Antibody variants against a limonene-1,2-epoxide hydrolase domain protein

The starting design is an antibody Fv modelled across loops and helices of its target, a limonene-1,2-epoxide hydrolase domain-containing protein from Actinomycetota. All structures and outcomes here are computed predictions, untested by experiment.

Target sequence: MSSPVDVVRHFCALMEQRDAEALRPLLAEGAVYQNVGMPAFTGPDAIVENMAAQFAMFPDAYAFEIVNLASDGSVVLTERLDYIQAPDGSKPAIPVMGTFVVDDEGRITRWTDYFDLNLIMKLMQGEDISALVPATA

Starting design: VH: EVQLVQSGAEVKKPGESLKISCKGSGYTFAKSAIGWVRQMPGKGLEWMGLIYPKNGDTEYSPSFQGQVTISADKSITTAYLQWSSLKASDTAMYYCARQPPRASGAKDSWGQGTLVTVSS VL: DIVMTQTPLSSPVTLGQPASISCRSSQSLKNILGDLILSWLQQRPGQPPRLLIYEASKRLSGVPDRFSGSGAGTDFTLKISRVEAEDVGVYYCMQGFAYPNTFGGGTKVEIK

The two are predicted to dock like this:
């Protein structure tokens, strides 16, 4: 039905709604979500619960902007700018590379994000990270 | 050293307007959020909301949304809490508190409080 | 809204003896980095609140080491190893994890 690319674009676009239950229909029963360097979450219940907690942590801003995308069959590779609210109220973009695997039923079976955890730690400690990320226009 | 100095006690009548202030010093004012906390006589603490002076964004507790206005003036490092029409039930101690630019969620400095008394 | 339930309501303590205050949140306060976004405040009689502990267990600079905090997910404890006269007051837990931030109902510590 929907291509893997279409599924992933839709999934990323839903992040701005900050409604974790809206993600559930796009997740396969055994879906695995992992931020590399952290433990994985398996299954729609665990993934939705974790995303709800993330949305609560960033009440004013949460968005996945796809900068570049490529696919190979069921695998979709994304280069993103993920926007979150910083502790000073600004809304910086965090560069993220994310990979997805989509099954024949249009459901995500694997979602793996790669990003520099040190950027997140610095941001959470109140540091200005603008010199450490690619410039935006 | 971080200090928050609030405006003095207020005695008001129902229906009057009021704007109380919280002046910050000893830190970069724009980098920290300023929150407001109500303490009704003999009661606990209630978070009212906050402002990020850097960009003017506010968050309000649902209980206070539409009841008060939180604002800030970066040029004089001052945050404000404002009522357009006071009620007797607004009688309380009001504190401002600094939320530093860290994801700790902490309120690491507190103003001395402003007592607001609303009575006929 | 995250509900913060604090017990006991009152903790009369003999001078020099320990005190323990509990706080429970209606949901986990653990962020994506594993930090527990829970603060403990002290309000002495007639004074504004004062931060003692942040991130569940970290003492603010200048807070005596007789104050310690611990916790896991939804259950948090503030301990005073030896209560002194200056420790009389009301203690509040506060979650800073999500807006609206919310406080526990308070625990009055007093010397008996």
């Amino acid at each position: 039905m929907s291509s893997p690319v279409d599924v992933v674009r839709h999934f990323c676009a839903l992040m701005e709604q900050r409604d974790a239950e809206a993600l559930r229909p796009l997740l396969a029963e055994g879906a695995v979500y992992q931020n590399v360097g952290m433990p994985a979450f398996t299954g729609p219940d665990a993934i939705v619960e974790n995303m709800a907690a993330q949305f609560a942590m960033f009440p004013d801003a949460y968005a996945f902007e796809i900068v570049n995308l490529a696919s190979d069959g069921s695998v979709v590779l994304t280069e993103r700018l993920d926007y979150i609210q910083a502790p000073d109220g600004s809304k910086p973009a965090i560069p993220v590379m994310g990979t997805f695997v989509v099954d024949d039923e249009g459901r995500i079976t694997r979602w793996t994000d790669y990003f520099d955890l040190n950027l997140i730690m610095k941001l959470m400690q109140g540091e200005d990270i603008s010199a450490l990320v690619p410039a935006t226009a | 050293e971080v200090q928050l100095v609030q405006s003095g006690a207020e005695v008001k009548k129902p229906g009057e307007s009021l704007k109380i202030s919280c002046k910050g010093s000893g830190y970069t004012f724009a980098k920290s959020a300023i929150g407001w906390v109500r303490q009704m006589p003999g009661k606990g603490l209630e978070w009212m909301g906050l402002i990020y002076p850097k960009n003017g964004d506010t968050e309000y507790s649902p209980s206070f949304q539409g009841q008060v206005t939180i604002s800030a003036d970066k040029s004089i490092t001052t945050a404000y809490l404002q009522w357009s029409s006071l009620k007797a039930s607004d009688t309380a101690m009001y504190y401002c508190a600094r939320q530093p630019p860290r994801a700790s969620g902490a309120k690491d400095s507190w103003g001395q409080g402003t007592l607001v008394t609303v009575s006929s | 809204d995250i509900v913060m339930t604090q017990t006991p309501l009152s903790s009369p303590v003999t001078l020099g003896q320990p005190a323990s205050i509990s706080c429970r949140s209606s949901q986990s306060l653990k962020n994506i980095l594993g930090d527990l976004i829970l603060s403990w405040l002290q309000q002495r009689p007639g004074q504004p609140p004062r931060l003692l502990i942040y991130e569940a267990s970290k003492r603010l600079s200048g807070v005596p080491d007789r104050f310690s905090g611990s916790g896991a997910g939804t259950d948090f404890t503030l301990k005073i190893s030896r209560v002194e006269a200056e420790d009389v007051g009301v203690y509040y837990c506060m979650q800073g994890f999500a807006y609206p931030n919310t406080f526990g109902g308070g625990t009055k510590v007093e010397i008996k």

Numbering is sequential along each chain, and antibody residues are labelled heavy or light. In CDR-H2, heavy Y52, K54, N55 and D57 meet the target loop spanning Q85 to K91, while heavy P101, R102 and A103 in CDR-H3 lie along target M124 to G126. Light N31, I32 and L33 in CDR-L1 rest on target helices, and light Y99 in CDR-L3 lies against target P59. Each variant is made from, and compared with, the best design so far, called the parent.

Heavy Y52S, heavy E59R and light L33I together are predicted to diminish binding sharply. Serine removes the ring lying on target Q85, D88 and G89, and isoleucine reshapes the contact with target M121 and M124. These changes may outweigh any benefit of arginine near acidic target D60, but the variant has no reliable pose to show this.

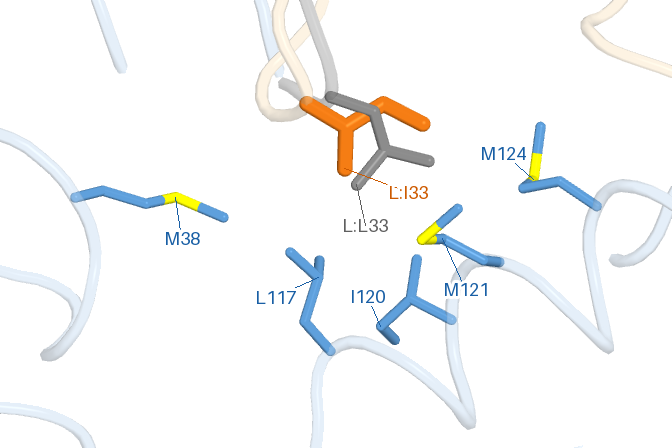
Light L33I near target M38, L117, I120, M121 and M124, with the old side chain gray, the new one orange and target residues blue. Here and below, any dashes link polar atoms that lie close in one sampled model; the text counts only contacts that most of the models share.

With light N31D, I32D and F97Y, predicted binding is much weaker, and the antibody's placement is uncertain. Two carboxylates replace side chains resting on target M57 and Q54, where shielding charge from water is probably costly. The tyrosine adds a hydroxyl to a ring that only grazed target A53, A56 and M57.

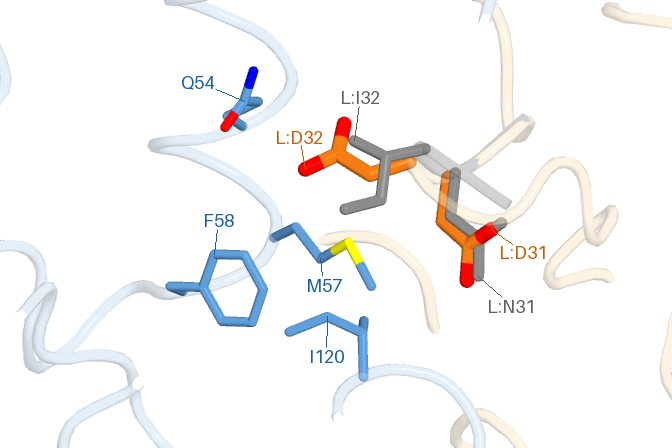
Light I32D and N31D, overlaid on the parent's pose, with target Q54, M57, F58 and I120.

Heavy R102G alone ranks far worse than the parent and yields no dependable model of the complex. Glycine gives up the arginine's contact with target Q125 and frees the backbone, though the contacts do not explain so large a drop.

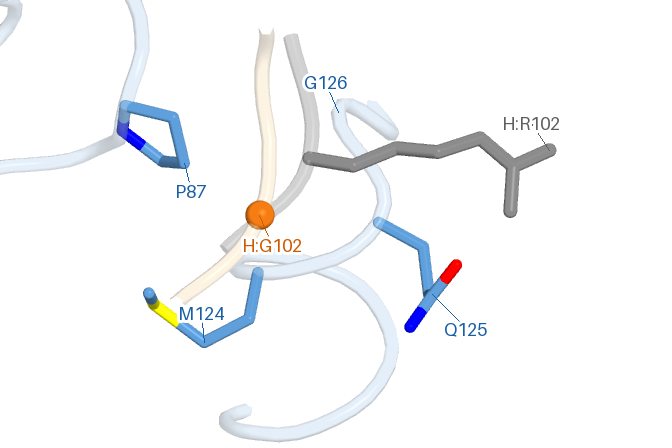
Heavy R102G beside target P87, M124, Q125 and G126.

For light N31G, the predicted effect is strongly negative. The asparagine lies against target M57, and removing it leaves no clear binding pose. With its present neighbours in CDR-L1, this side chain may help to seat the loop.

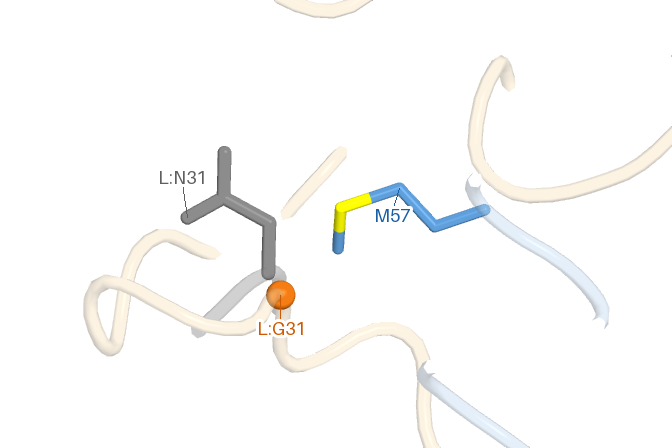
Light N31G next to target M57.

Heavy P101A greatly decreases predicted affinity. The proline forms a backbone hydrogen bond with target G126. Alanine could in principle keep that bond, so the variant's uncertain placement may instead reflect the loss of the ring that stiffens CDR-H3.

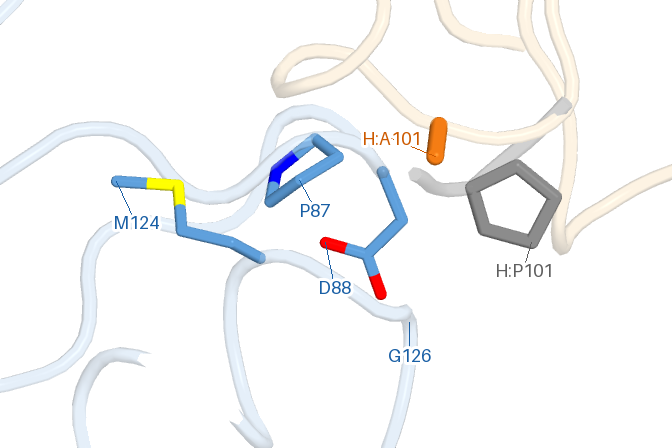
Heavy P101A on the parent's pose, with target P87, D88, M124 and G126.

The heavy K54H variant ranks much worse and cannot be placed reliably. Lysine forms a salt bridge with target D88, which histidine, shorter and mostly uncharged at neutral pH, is unlikely to maintain.

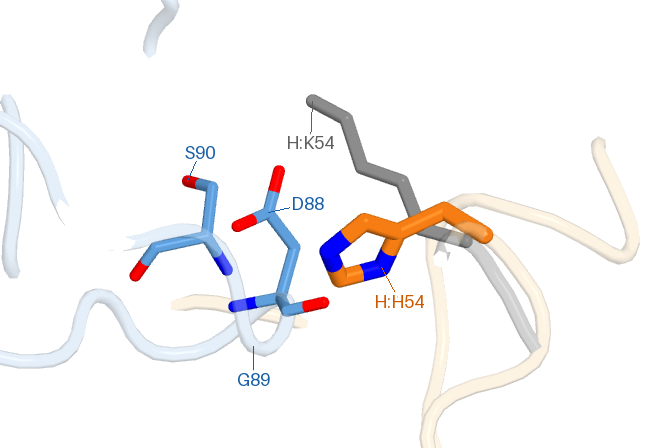
Heavy K54H on the parent's pose, near target D88, G89 and S90.

Light N31S also makes predicted binding far weaker, leaving the pose unresolved. Serine remains polar but has less reach toward target M57. As with glycine, shrinking this residue seems poorly tolerated when the rest of the loop is unchanged.

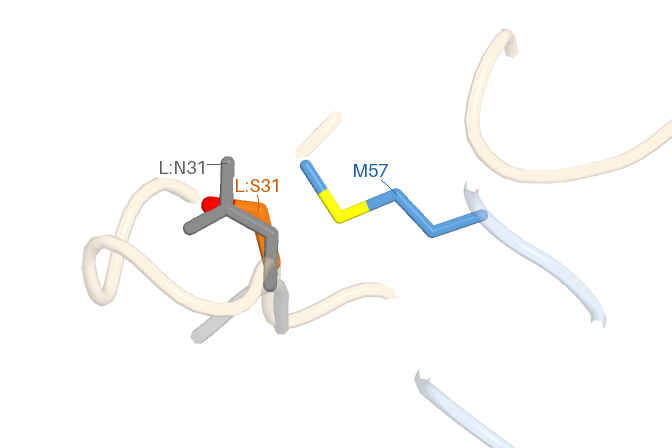
Light N31S on the parent's pose, beside target M57.

Combining heavy Y52N with light N31D and F97M has a large negative predicted effect. The variant loses the aromatic surface against target Q85, D88 and G89, puts a charge by target M57, and replaces a ring at the edge of the interface. No convincing pose emerges, and the three contributions cannot be separated.

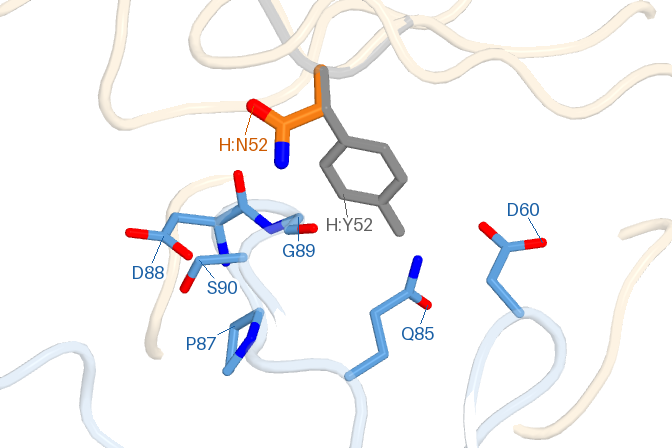
Heavy Y52N on the parent's pose, with target D60, Q85 and P87 to S90.

Heavy A103T is predicted to diminish binding greatly. The alanine sits against target M124 and shares a backbone hydrogen bond with it. A larger, branched threonine may crowd this close approach, although its position cannot be modelled with confidence.

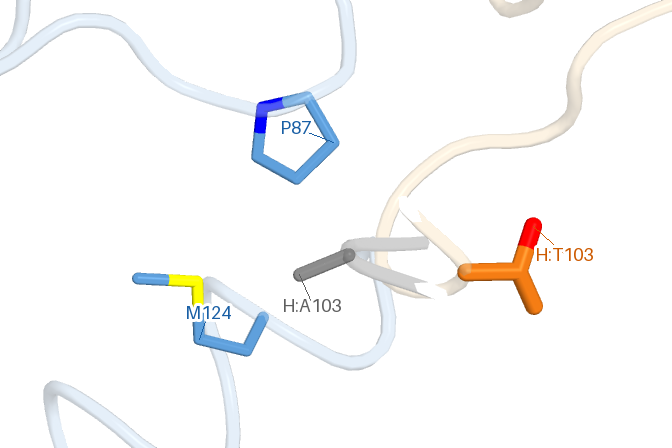
Heavy A103T on the parent's pose, near target P87 and M124.

When heavy K54R, N55A and D57K are combined, predicted affinity decreases steeply and the pose becomes uncertain. Arginine retains the charge that pairs with target D88, but alanine cannot make the side-chain hydrogen bond to the backbone of target G89. Lysine at heavy 57 would also turn the salt bridge with target K91 into a repulsion, despite offering a complementary charge to target D60.

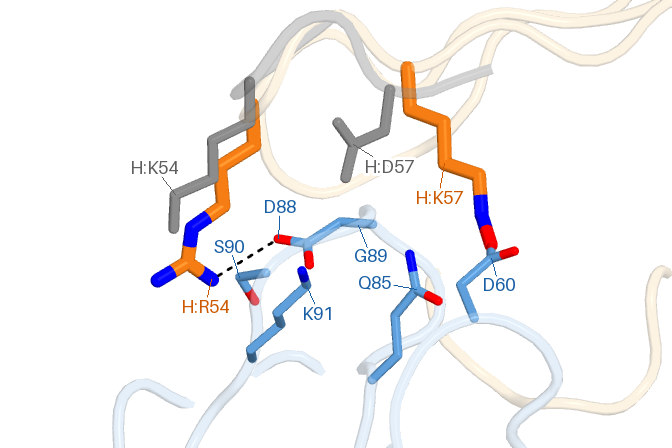
Heavy D57K and K54R with target D60, D88, G89 and K91.

A variant carrying heavy N55A with light A98G and Y99R ranks far worse, with no settled placement. It again removes the side chain bonded to target G89, along with a slight touch on target A56. It also swaps the ring lying on target P59 for a flexible, charged group, plausibly a poorer partner for proline.

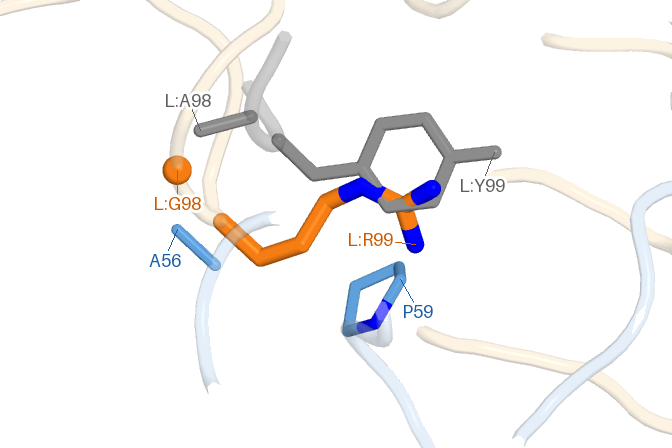
Light Y99R and A98G near target A56 and P59.

Light L33D gives much weaker predicted binding. Leucine lies against target M121 and M124, and these nonpolar side chains offer a carboxylate little in return for the water it must shed. That mismatch probably explains why no reliable complex is modelled.

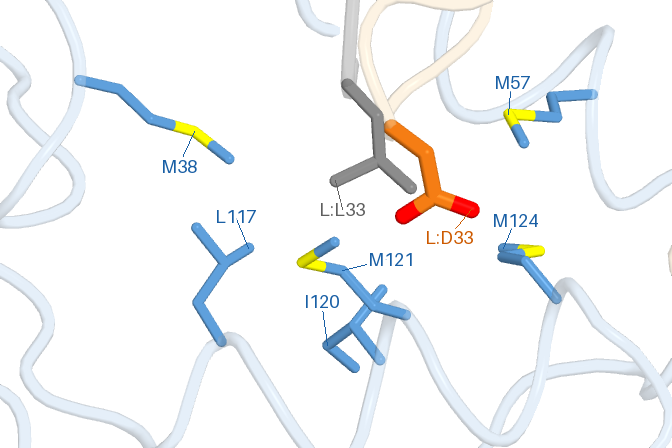
Light L33D on the parent's pose, among target L117, I120, M121 and M124.

Heavy A30T with light N31G and I32F is predicted to boost binding greatly, and this variant becomes the parent. Where light I32 rested only on target Q54, phenylalanine also reaches target M38, M57, F115 and I120. Light G31 just brushes target M57, and heavy T30 gains a slight touch on target D88. Elsewhere, heavy Y52 and P101 settle against target P87 and heavy K54 against target D88. Heavy P101 and A103 lose their backbone hydrogen bonds, and the latter no longer presses on target M124.

Covering a hydrophobic patch with the phenylalanine ring is a plausible source of the gain, but no variant isolates it. Light N31G, unfavorable alone, is at least tolerated here, perhaps because it gives its larger neighbour room.

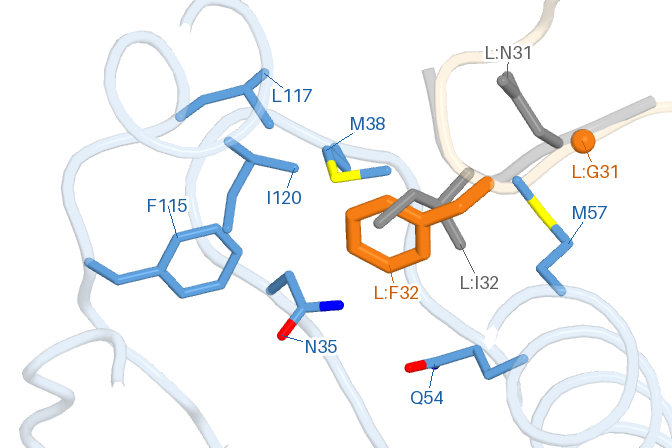
Light I32F and N31G with target M38, Q54, M57, F115 and I120.

Adding heavy T30R, heavy K54E and light A98I sharply decreases predicted affinity and leaves no trustworthy pose. Glutamate would repel target D88, with which the lysine formed a salt bridge while also lying against target S90. The other mutations add bulk at marginal contacts with target D88 and A56 and may contribute.

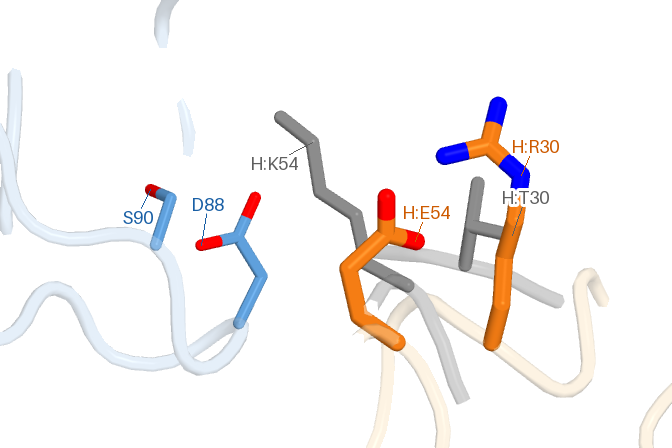
Heavy K54E and T30R near target D88 and S90.

Heavy R102G, now made in the current parent, ranks better and is carried forward. The arginine's contact with target Q125 gives way to a backbone hydrogen bond between the glycine and target M124. The same mutation ranked far worse in the starting design, where heavy A103 already bonded to that target residue. Glycine's flexibility may therefore help only once CDR-H3 has shifted and the interface is better anchored elsewhere.

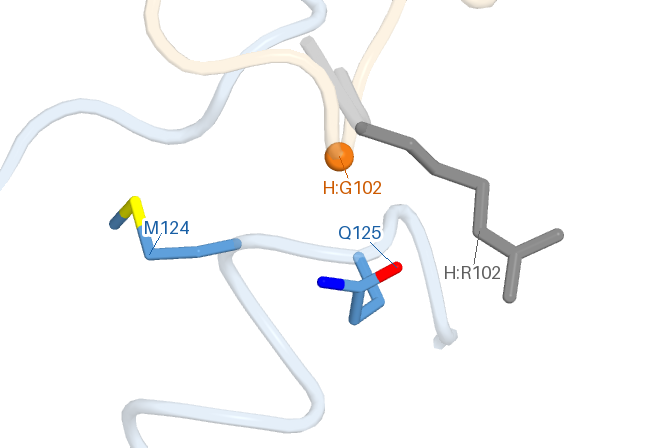
Heavy R102G beside target M124 and Q125.

With heavy D57E, heavy K107Y and light I37M, predicted binding is stronger, and all three mutations enter the parent. Glutamate keeps both the salt bridge with target K91 and the proximity to acidic target D60. Heavy 107 has no consistent target contact before or after, and light 37 loses a faint one with target M57. Light L33 gains contact with target M124, while heavy E59 loses contact with target P59. These small shifts do not clearly explain the improvement.

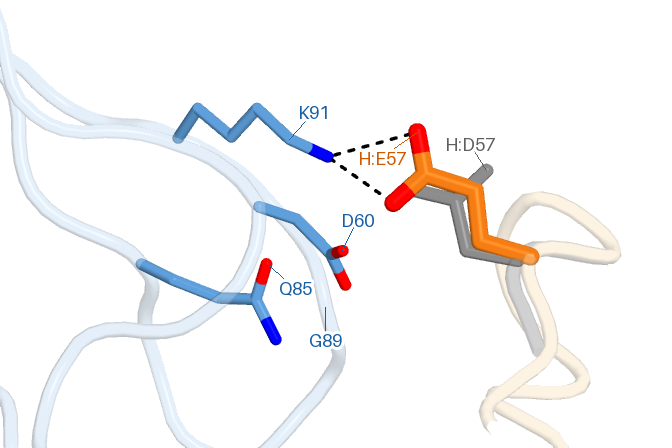
Heavy D57E with target D60, Q85, G89 and K91.

For heavy E59S, P101Y and G102S together, the predicted effect is strongly negative, so the parent is retained. Serine at heavy 59 removes a like charge near target D60. The other mutations replace the proline lying on target P87, Q125 and G126 and the glycine bonded to target M124. They may distort CDR-H3, but the pose is too uncertain to tell.

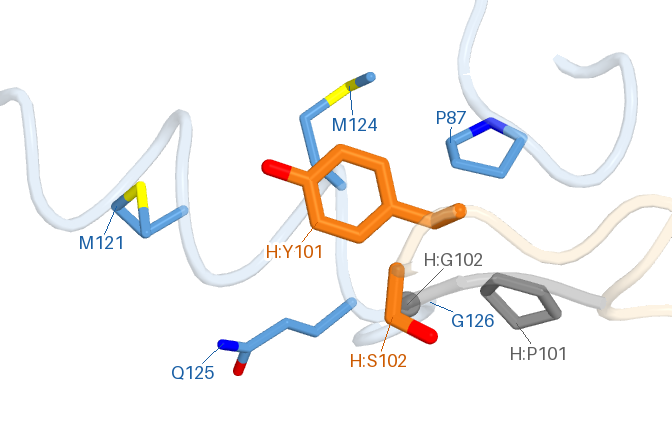
Heavy P101Y and G102S near target P87, M121 and M124 to G126.

The best design overall carries heavy A30T, D57E, R102G and K107Y with light N31G, I32F and I37M. It ranks far better than the starting design, and its interface is predicted with confidence.

Final design: VH: EVQLVQSGAEVKKPGESLKISCKGSGYTFTKSAIGWVRQMPGKGLEWMGLIYPKNGETEYSPSFQGQVTISADKSITTAYLQWSSLKASDTAMYYCARQPPGASGAYDSWGQGTLVTVSS VL: DIVMTQTPLSSPVTLGQPASISCRSSQSLKGFLGDLMLSWLQQRPGQPPRLLIYEASKRLSGVPDRFSGSGAGTDFTLKISRVEAEDVGVYYCMQGFAYPNTFGGGTKVEIK

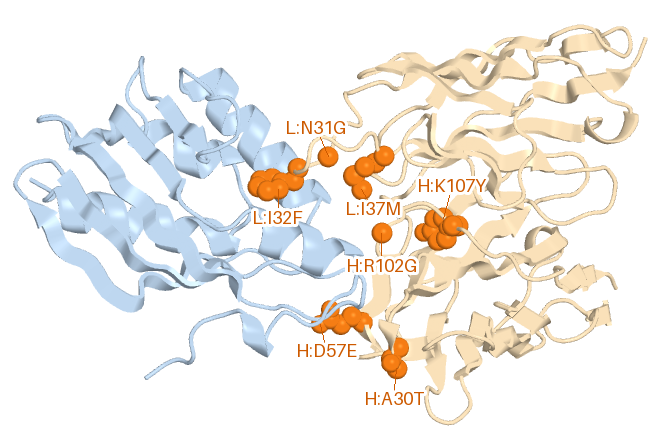
The whole final complex, with the target pale blue, the binder pale orange and side chains that differ from the start as orange spheres.

On the target's helical face, the predictions favor hydrophobic side chains from the light chain. Aromatic light F32 covers target M38, Q54, M57, F58, F115 and I120, while aliphatic light L33 meets target L117, I120, M121 and M124. The ring of light F97 rests on target A53 and M57, and that of light Y99 on target P59.

Along the target's loop, they favor a ring accompanied by complementary polar groups. Heavy Y52 lies over target P87 to G89 and hydrogen bonds to target Q85. Positive heavy K54 pairs with target D88, the amide of heavy N55 with the backbone of target G89, and acidic heavy E57 with target K91. In CDR-H3, the preferred pair is a rigid heavy P101 followed by heavy G102, whose backbone bonds to target M124.

The predictions argue against charge at light 32 or 33, loss of the positive charge at heavy 54, replacement of heavy P101 and, at least in the starting design, a branched residue at heavy 103. Smaller residues at heavy 52 and a positive charge at heavy 57 also look unfavorable, though they appear only in combinations, as does the charge at light 32. Glycine at light 31 or heavy 102 depends on context: each ranks far worse alone in the starting design, yet both belong to the design the predictions favor most.